The target was ribosome-binding factor A from Bacteroidota.

Target sequence: MDSKRQSQIGELIKRNFASVLMEQGSYIYGAAMVTVTYVKVSPDLAQAKIYLSIYNADDTDAVLQKIINHTHVLKQALVPKIKSQIRRIPQIFFFYDETVDEMYRVDTLFKNIKEMYPPSVQEEE

Starting nanobody, numbered sequentially: QLQLVESGGGLVQAGGSMRLSCAASRNILSYVVGWHRQAPGKQRELVAKILIEFADYADSVKGRFTISRDNTKNTVYLQMNSLKVEDTAVYYCAARSQSRKPPYWGQGTQVTVSS

Structure prediction before any mutation:
Amino acid sequence: MDSKRQSQIGELIKRNFASVLMEQGSYIYGAAMVTVTYVKVSPDLAQAKIYLSIYNADDTDAVLQKIINHTHVLKQALVPKIKSQIRRIPQIFFFYDETVDEMYRVDTLFKNIKEMYPPSVQEEE
Amino acid sequence: QLQLVESGGGLVQAGGSMRLSCAASRNILSYVVGWHRQAPGKQRELVAKILIEFADYADSVKGRFTISRDNTKNTVYLQMNSLKVEDTAVYYCAARSQSRKPPYWGQGTQVTVSS
């Protein structure tokens, strides 16, 4: 479980990175909608994993790729918003939030149940 | 559209080392990239996976195998140390997007460990 400090830094990053995306996101991924769903900070406080929900995009993989490729720029935008409240800025990593994707898959399942993923032979069991 | 090409397999004596490479035709930084293996008559099994710099391993290879990546070359590696005869298999590279679409697979590379 997260320490009190891990949770504080996580919420700080979540709020301020949401602002970074509002200000700069369209220059990176255009009209797609990207939100921060949660932030997980490592126990040593050196790493922050930022989980993203991506929608209104033809290709969510491409949007995520663009965000990851711009990690340095996005971190540079984040730093001034949080540096007065933490001593060390964590290394930033971006991930897709599978929880939101799973909800959309349930909706799609009702419409396209016969078109579910084919079973992968390589991933039996 | 995405192509994966494995290389680096071959014959090695037990106790030896070998490094496999998986070269991607384009940037796969956002993908979960995994090494799987299939011994004759056995089911294919996940050996190691990496997302960005975060790696995970099958219990049977922990401490002996290391997965890594070079993003400038769109390449993922599997360093295999302290090889055992039981590691003999065709090793496959796979890349799966985080949105749970079916993965892309490479053609495989044979690793043979002799006693």
């Amino acid at each position: 479980m997260d320490s009190k400090r891990q949770s504080q830094i996580g919420e700080l990053i979540k709020r301020n990175f949401a602002s970074v995306l509002m200000e700069q996101g369209s220059y990176i991924y255009g009209a797609a909608m990207v939100t921060v769903t949660y932030v997980k900070v490592s126990p040593d406080l050196a790493q922050a994993k930022i989980y993203l929900s991506i929608y209104n995009a033809d290709d969510t993989d491409a949007v995520l790729q663009k965000i990851i490729n711009h990690t340095h720029v996005l971190k540079q935008a984040l730093v001034p918003k949080i540096k007065s409240q933490i001593r060390r800025i964590p290394q930033i990593f971006f991930f897709y939030d599978e929880t939101v994707d799973e909800m959309y898959r349930v909706d799609t399942l009702f419409k396209n149940i016969k078109e579910m993923y084919p079973p992968s032979v390589q991933e039996e069991e | 559209q995405l192509q994966l090409v494995e290389s680096g397999g071959g014959l090695v004596q037990a106790g030896g080392s070998m490094r496999l490479s998986c070269a991607a035709s384009r940037n796969i930084l956002s993908y979960v990239v995994g090494w799987h293996r299939q011994a004759p008559g056995k089911q294919r099994e996940l050996v190691a996976k990496i997302l960005i710099e975060f790696a995970d391993y099958a219990d049977s290879v922990k401490g002996r195998f290391t997965i890594s990546r070079d993003n400038t070359k769109n390449t993922v590696y599997l360093q295999m140390n302290s090889l055992k005869v039981e590691d003999t298999a065709v090793y496959y590279c796979a890349a799966r997007s985080q949105s749970r679409k079916p993965p892309y697979w490479g053609q495989g590379t044979q690793v043979t460990v002799s006693s």

All structures and outcomes here were computed by a model, and none was measured at the bench.

Trial 1 made the binder substitutions I28F and S97A, and scored above the starting design. In CDR3, A97 packed against target D61, to which serine had hydrogen-bonded, while F28 in CDR1 only grazed target Q65, as isoleucine had. The pose shifted, taking binder R100 away from the like charge of target R105 and onto target E98, which may have helped. The variant became the parent sequence.

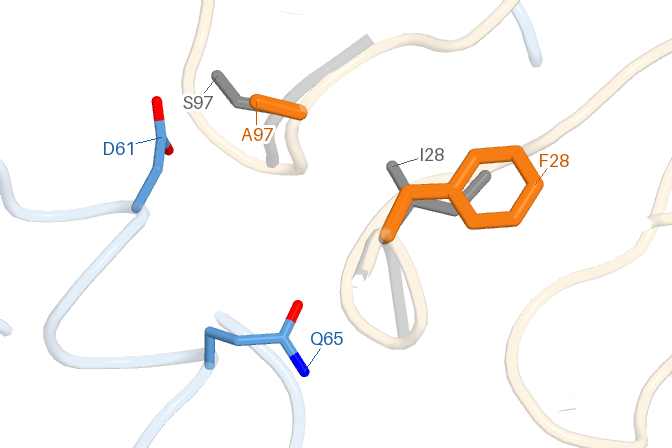
S97A and I28F, with old side chains in gray, new ones in orange, and target D61 and Q65 in blue. These views use one predicted model apiece and draw its polar contacts as dashes; some don't hold up in repeat predictions, and the text doesn't count them.

Trial 2, S30Y with S99G, was predicted to bind far worse and was discarded. S30 had packed against target L64 and hydrogen-bonded to Q65, while S99 had hydrogen-bonded to target D61. The model could not place the variant reliably. Tyrosine may have crowded the target helix, and glycine had no hydroxyl to offer D61.

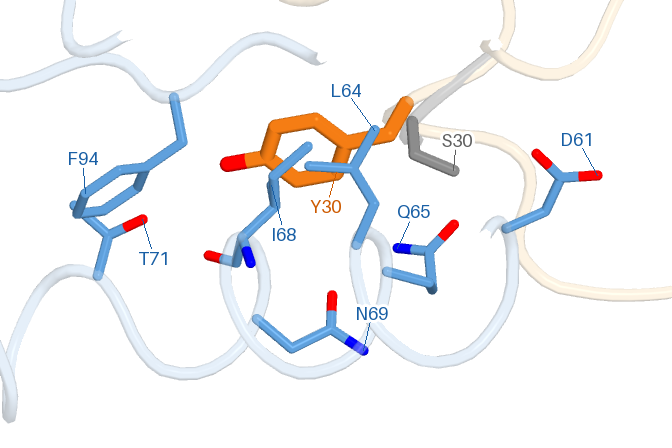
S30Y laid onto the parent's pose, near target L64, Q65 and I68.

In trial 3, L51V and R100K improved the modelled interface. The smaller V51 kept leucine's CDR2 contact with target F95. R100 had lain against target E98 and formed a salt bridge with target E102, whereas K100, in a shifted pose, only brushed target E98 and E115. These contacts did not explain the gain. Both substitutions were carried forward.

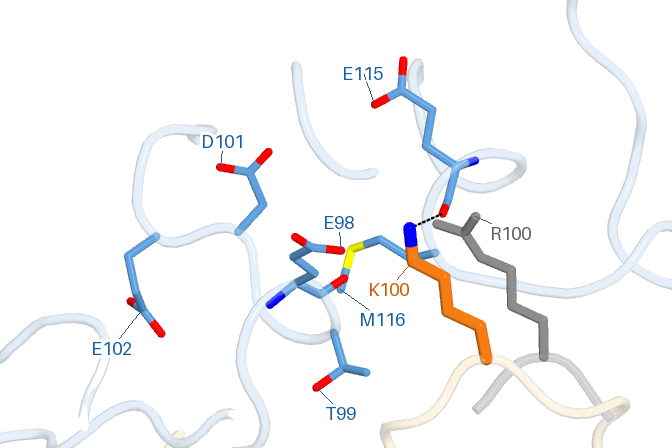
R100K with target E98, E102 and E115.

Trial 4 paired E53F with A58S and scored below the parent sequence, so neither was kept. E53 had rested against target F93, but the new phenylalanine hardly reached it, and no aromatic stack resulted. Binder position 58 had no lasting target contact with either side chain, which made the lost packing the likelier cause.

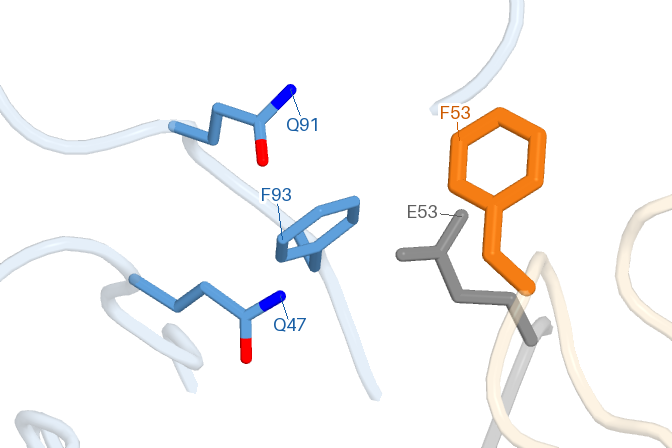
E53F with target Q47, Q91 and F93.

Trial 5, E53D with P103Y, was less likely to bind, by the model, and was set aside. The shorter aspartate gave up most of the contact with target F93, and Y103 lost proline's packing against target P118. As the binder moved, its S99 gained a hydrogen bond to target T60, but its K101 lost a salt bridge to target D61.

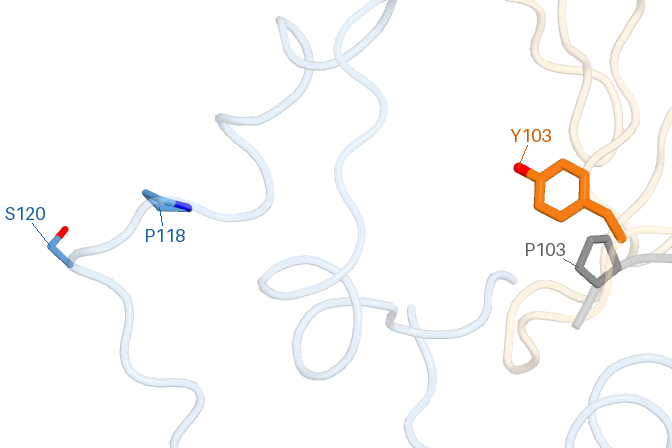
P103Y with target P118 and S120.

Trial 6 introduced L29H and R96F, which together were expected to reduce affinity sharply. L29 had made a hydrophobic contact with target I68, and R96 had only skimmed target M116. The variant had no dependable pose, so a mismatch between polar histidine and I68 remained only one possible cause. The parent sequence stood.

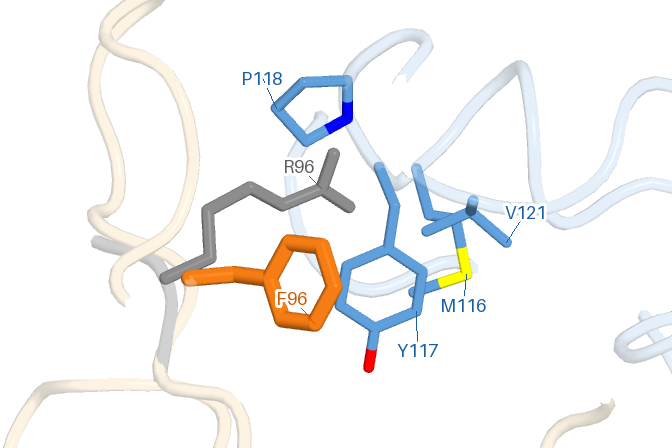
R96F laid onto the parent's pose, near target M116, Y117 and P118.

With N27Q and D56I, trial 7 scored far below the parent sequence and was dropped. N27 had lightly touched target Q65 and N69, and D56 had no consistent partner on the target. Such slight contacts did not account for the result, and the variant's placement was too uncertain to interpret.

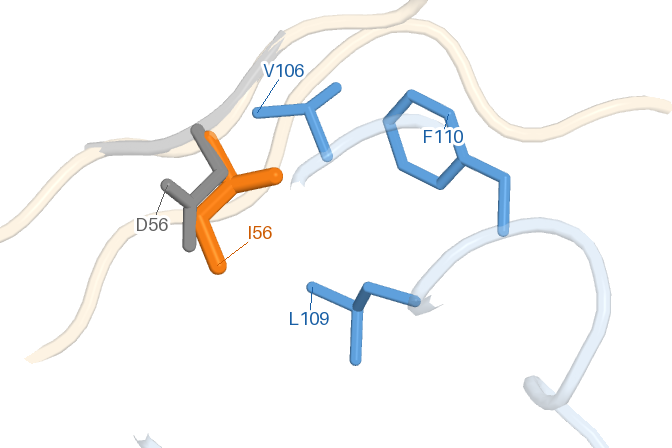
D56I laid onto the parent's pose, near target V106, L109 and F110.

Trial 8 made two CDR1 substitutions, L29I and V32I, and was predicted to bind better. I29 kept the contact with target I68 and added Q65, while I32 reached target V106, which the shorter valine had not. Binder N27 also settled against Q65, although S30 lost its hydrogen bonds to that residue. The added packing apparently outweighed that loss, and both isoleucines joined the parent sequence.

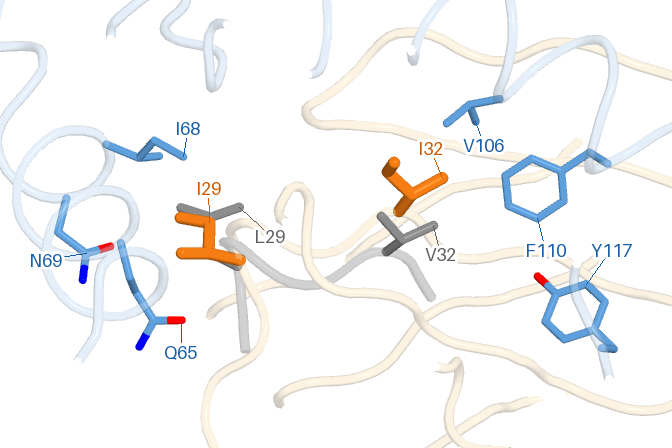
L29I and V32I with target Q65, I68 and V106.

In trial 9, F54I and S99Y left the design far less likely to bind, by the model, and were not retained. The F54 ring had spanned target Q47, K49, F93 and F95 on the sheet, and S99 had hydrogen-bonded to target D61 beside Y96. No trustworthy pose emerged. Isoleucine may have covered the flat surface poorly, or tyrosine may have been too large for the serine's place.

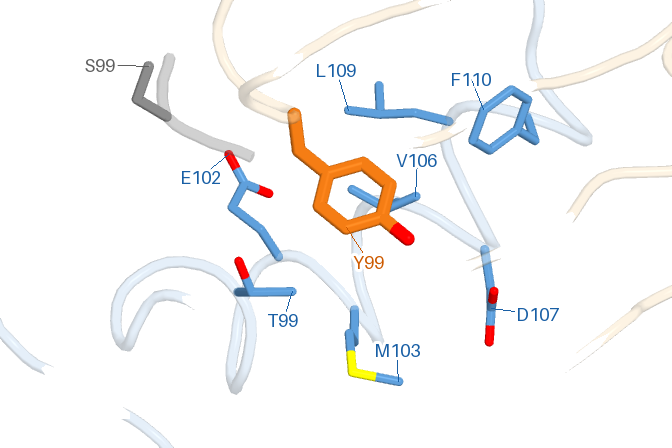
S99Y laid onto the parent's pose, near target E102, M103 and V106.

Trial 10 combined A94Y and P102E in CDR3, a pair expected to enhance affinity. Neither position held a regular target contact before or after, so any effect was probably indirect, perhaps through loop shape. In the adjusted pose, binder S99 gained packing against target T60, and binder K101 lost its salt bridge to target D61. Both substitutions were adopted.

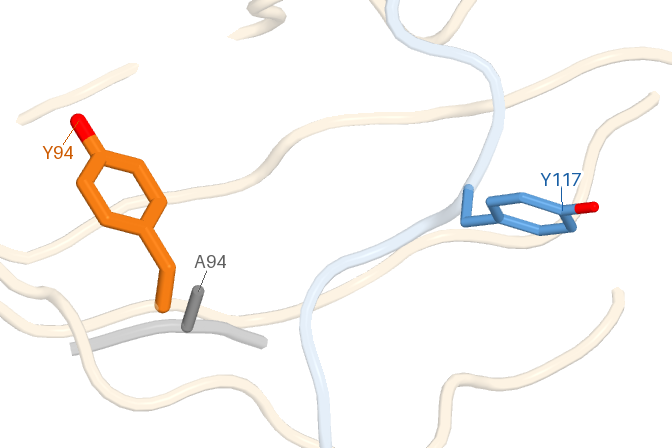
A94Y with target Y117.

With V51F and E53M in trial 11, the modelled interface deteriorated. F51 added target I68 to the existing F95 contact, and M53 lay against target F93 as glutamate had. However, binder I52 came away from target F95, and binder Q98 from target L64. The larger ring may have gained its contact at their expense. Neither substitution was kept.

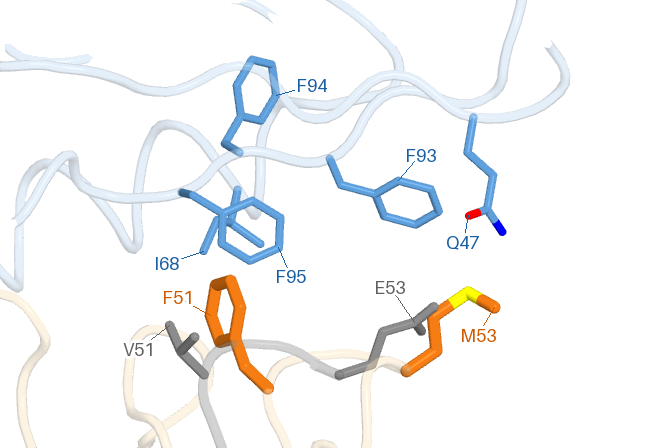
V51F and E53M with target I68, F93 and F95.

Trial 12 shortened two side chains through Q98N and E102D, and was predicted to bind far worse. Q98 had packed against target L64 and Y96 and hydrogen-bonded to the Y96 backbone, whereas binder E102 had no stable contact. The variant could not be positioned with confidence, but asparagine's amide plausibly fell short of that backbone. The parent sequence was unchanged.

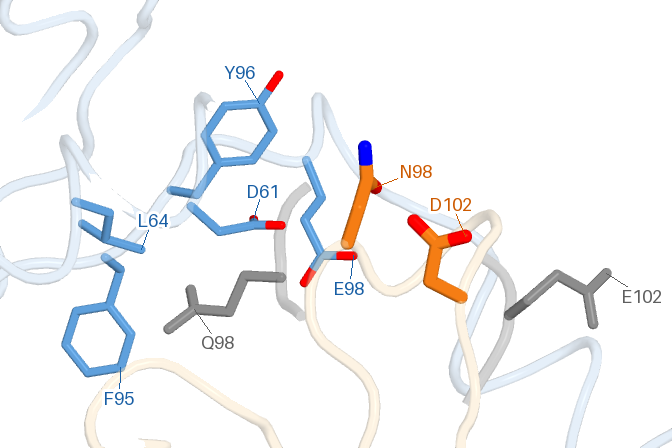
Q98N and E102D laid onto the parent's pose, near target L64, F95 and Y96.

Trial 13, with binder substitutions K49F and V51L, scored far below the parent sequence and was rejected. F49 reached target F110 and I113, where lysine had had no steady partner, and L51 added target L109 to its F95 contact. The pose moved, and binder R96 lost a salt bridge to target E98. The new hydrophobic contacts may have drawn the binder into a less favorable position.

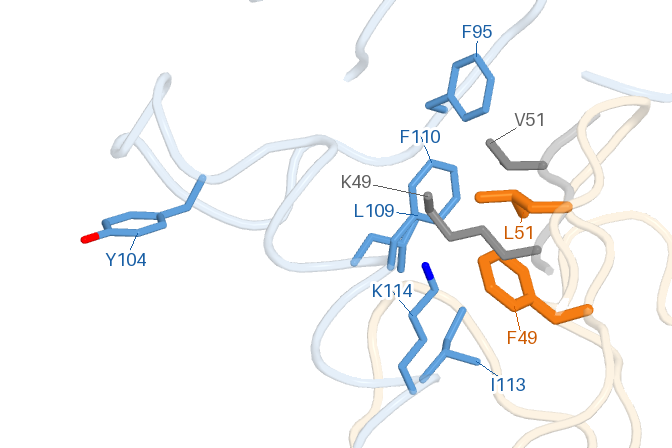
K49F and V51L with target F95, L109, F110 and I113.

In trial 14, Q98F and E102F were expected to reduce affinity greatly, and neither was carried forward. The model found no convincing pose. Phenylalanine could not reproduce glutamine's side-chain hydrogen bond to the target Y96 backbone. Like trial 12, this suggested a need for Q98, although binder position 102 changed both times.

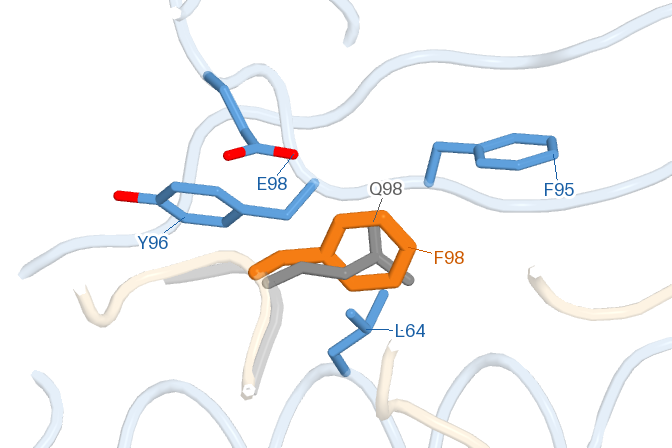
Q98F laid onto the parent's pose, near target L64, F95 and Y96.

Trial 15, V51Y with S99T, scored about level with the parent sequence, which stayed in place. Y51 kept target F95, added I68 and F94, and hydrogen-bonded to the F94 backbone, while binder I52 lost its F95 contact. T99 preserved serine's packing against target T60 and Y96 but moved its hydrogen bond from D61 to T60. Gains and losses appeared to cancel.

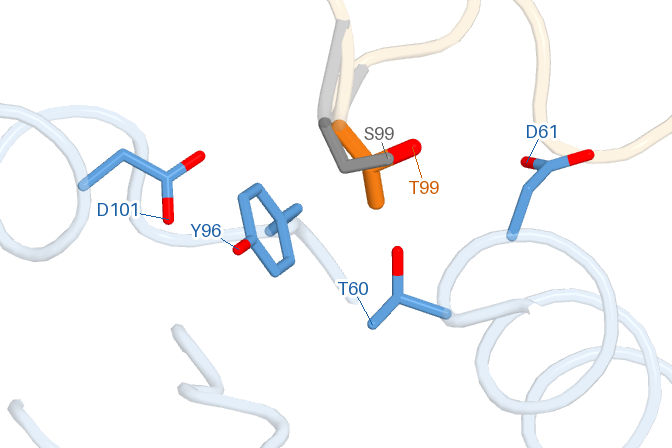
S99T with target T60, D61 and Y96.

Trial 16 brought in N27L and S99N, and the modelled interface deteriorated severely. L27 lost asparagine's contact with target Q65. N99 stayed against target Y96 and hydrogen-bonded to T60 instead of D61, as threonine had, but no longer packed against T60. Binder I29 also left target Q65, and Q98 left target L64, suggesting a looser hold along the helix. The pair was discarded.

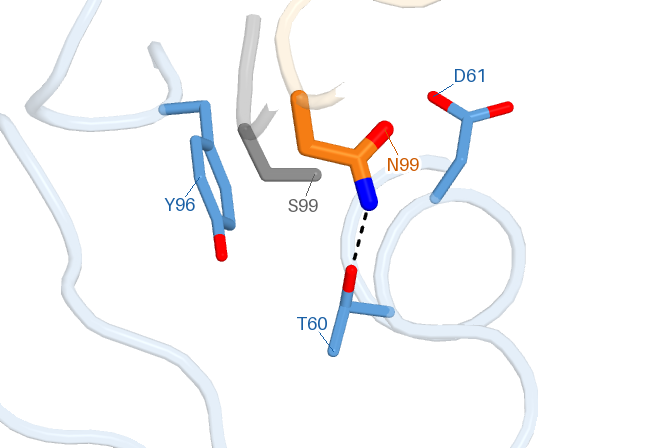
S99N with target T60, D61 and Y96.

The best design came from trial 10 and carried I28F, L29I, V32I, L51V, A94Y, S97A, R100K and P102E. It was predicted to bind far better than the starting nanobody, with moderate confidence in its interface.

Final sequence: QLQLVESGGGLVQAGGSMRLSCAASRNFISYIVGWHRQAPGKQRELVAKIVIEFADYADSVKGRFTISRDNTKNTVYLQMNSLKVEDTAVYYCYARAQSKKEPYWGQGTQVTVSS

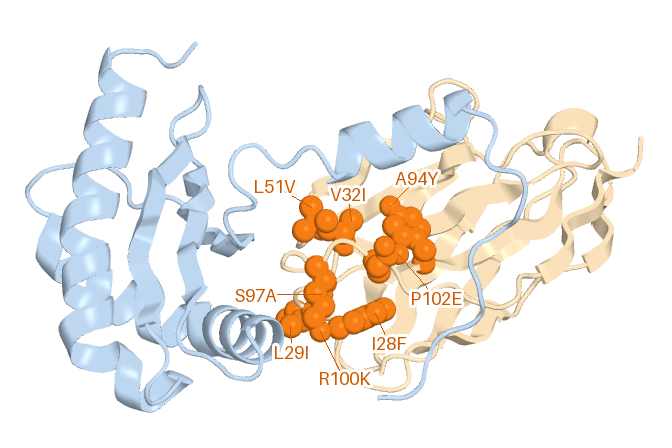
The final complex, with the target in pale blue, the binder in pale orange, and side chains that differ from the start as orange spheres.

The predictions favored a binder that covered both the target helix from T60 to N69 and the neighboring sheet around F93 and F95. Because substitutions came in pairs, preferences at single positions remained inferences. In CDR1, N27, an aliphatic residue at 29 and a small S30 suited the patch formed by target L64, Q65 and I68. In CDR2, compact V51, hydrophobic I52, glutamate at 53 and the F54 ring suited the aromatic face of the sheet. In CDR3, the model favored a glutamine at 98 long enough to reach the target Y96 backbone, and a small hydroxyl side chain at 99, with A97 against target D61. Positive charges at binder R96 and K100 paired with target E98 and D61, respectively, in the final complex.

The predictions disfavored variants that replaced binder N27, S30, E53, F54 or Q98, or put glycine, asparagine or tyrosine at 99. Larger residues at 49 and 51 added contacts without a predicted gain, so extra bulk looked best avoided wherever it displaced existing contacts with the helix and sheet.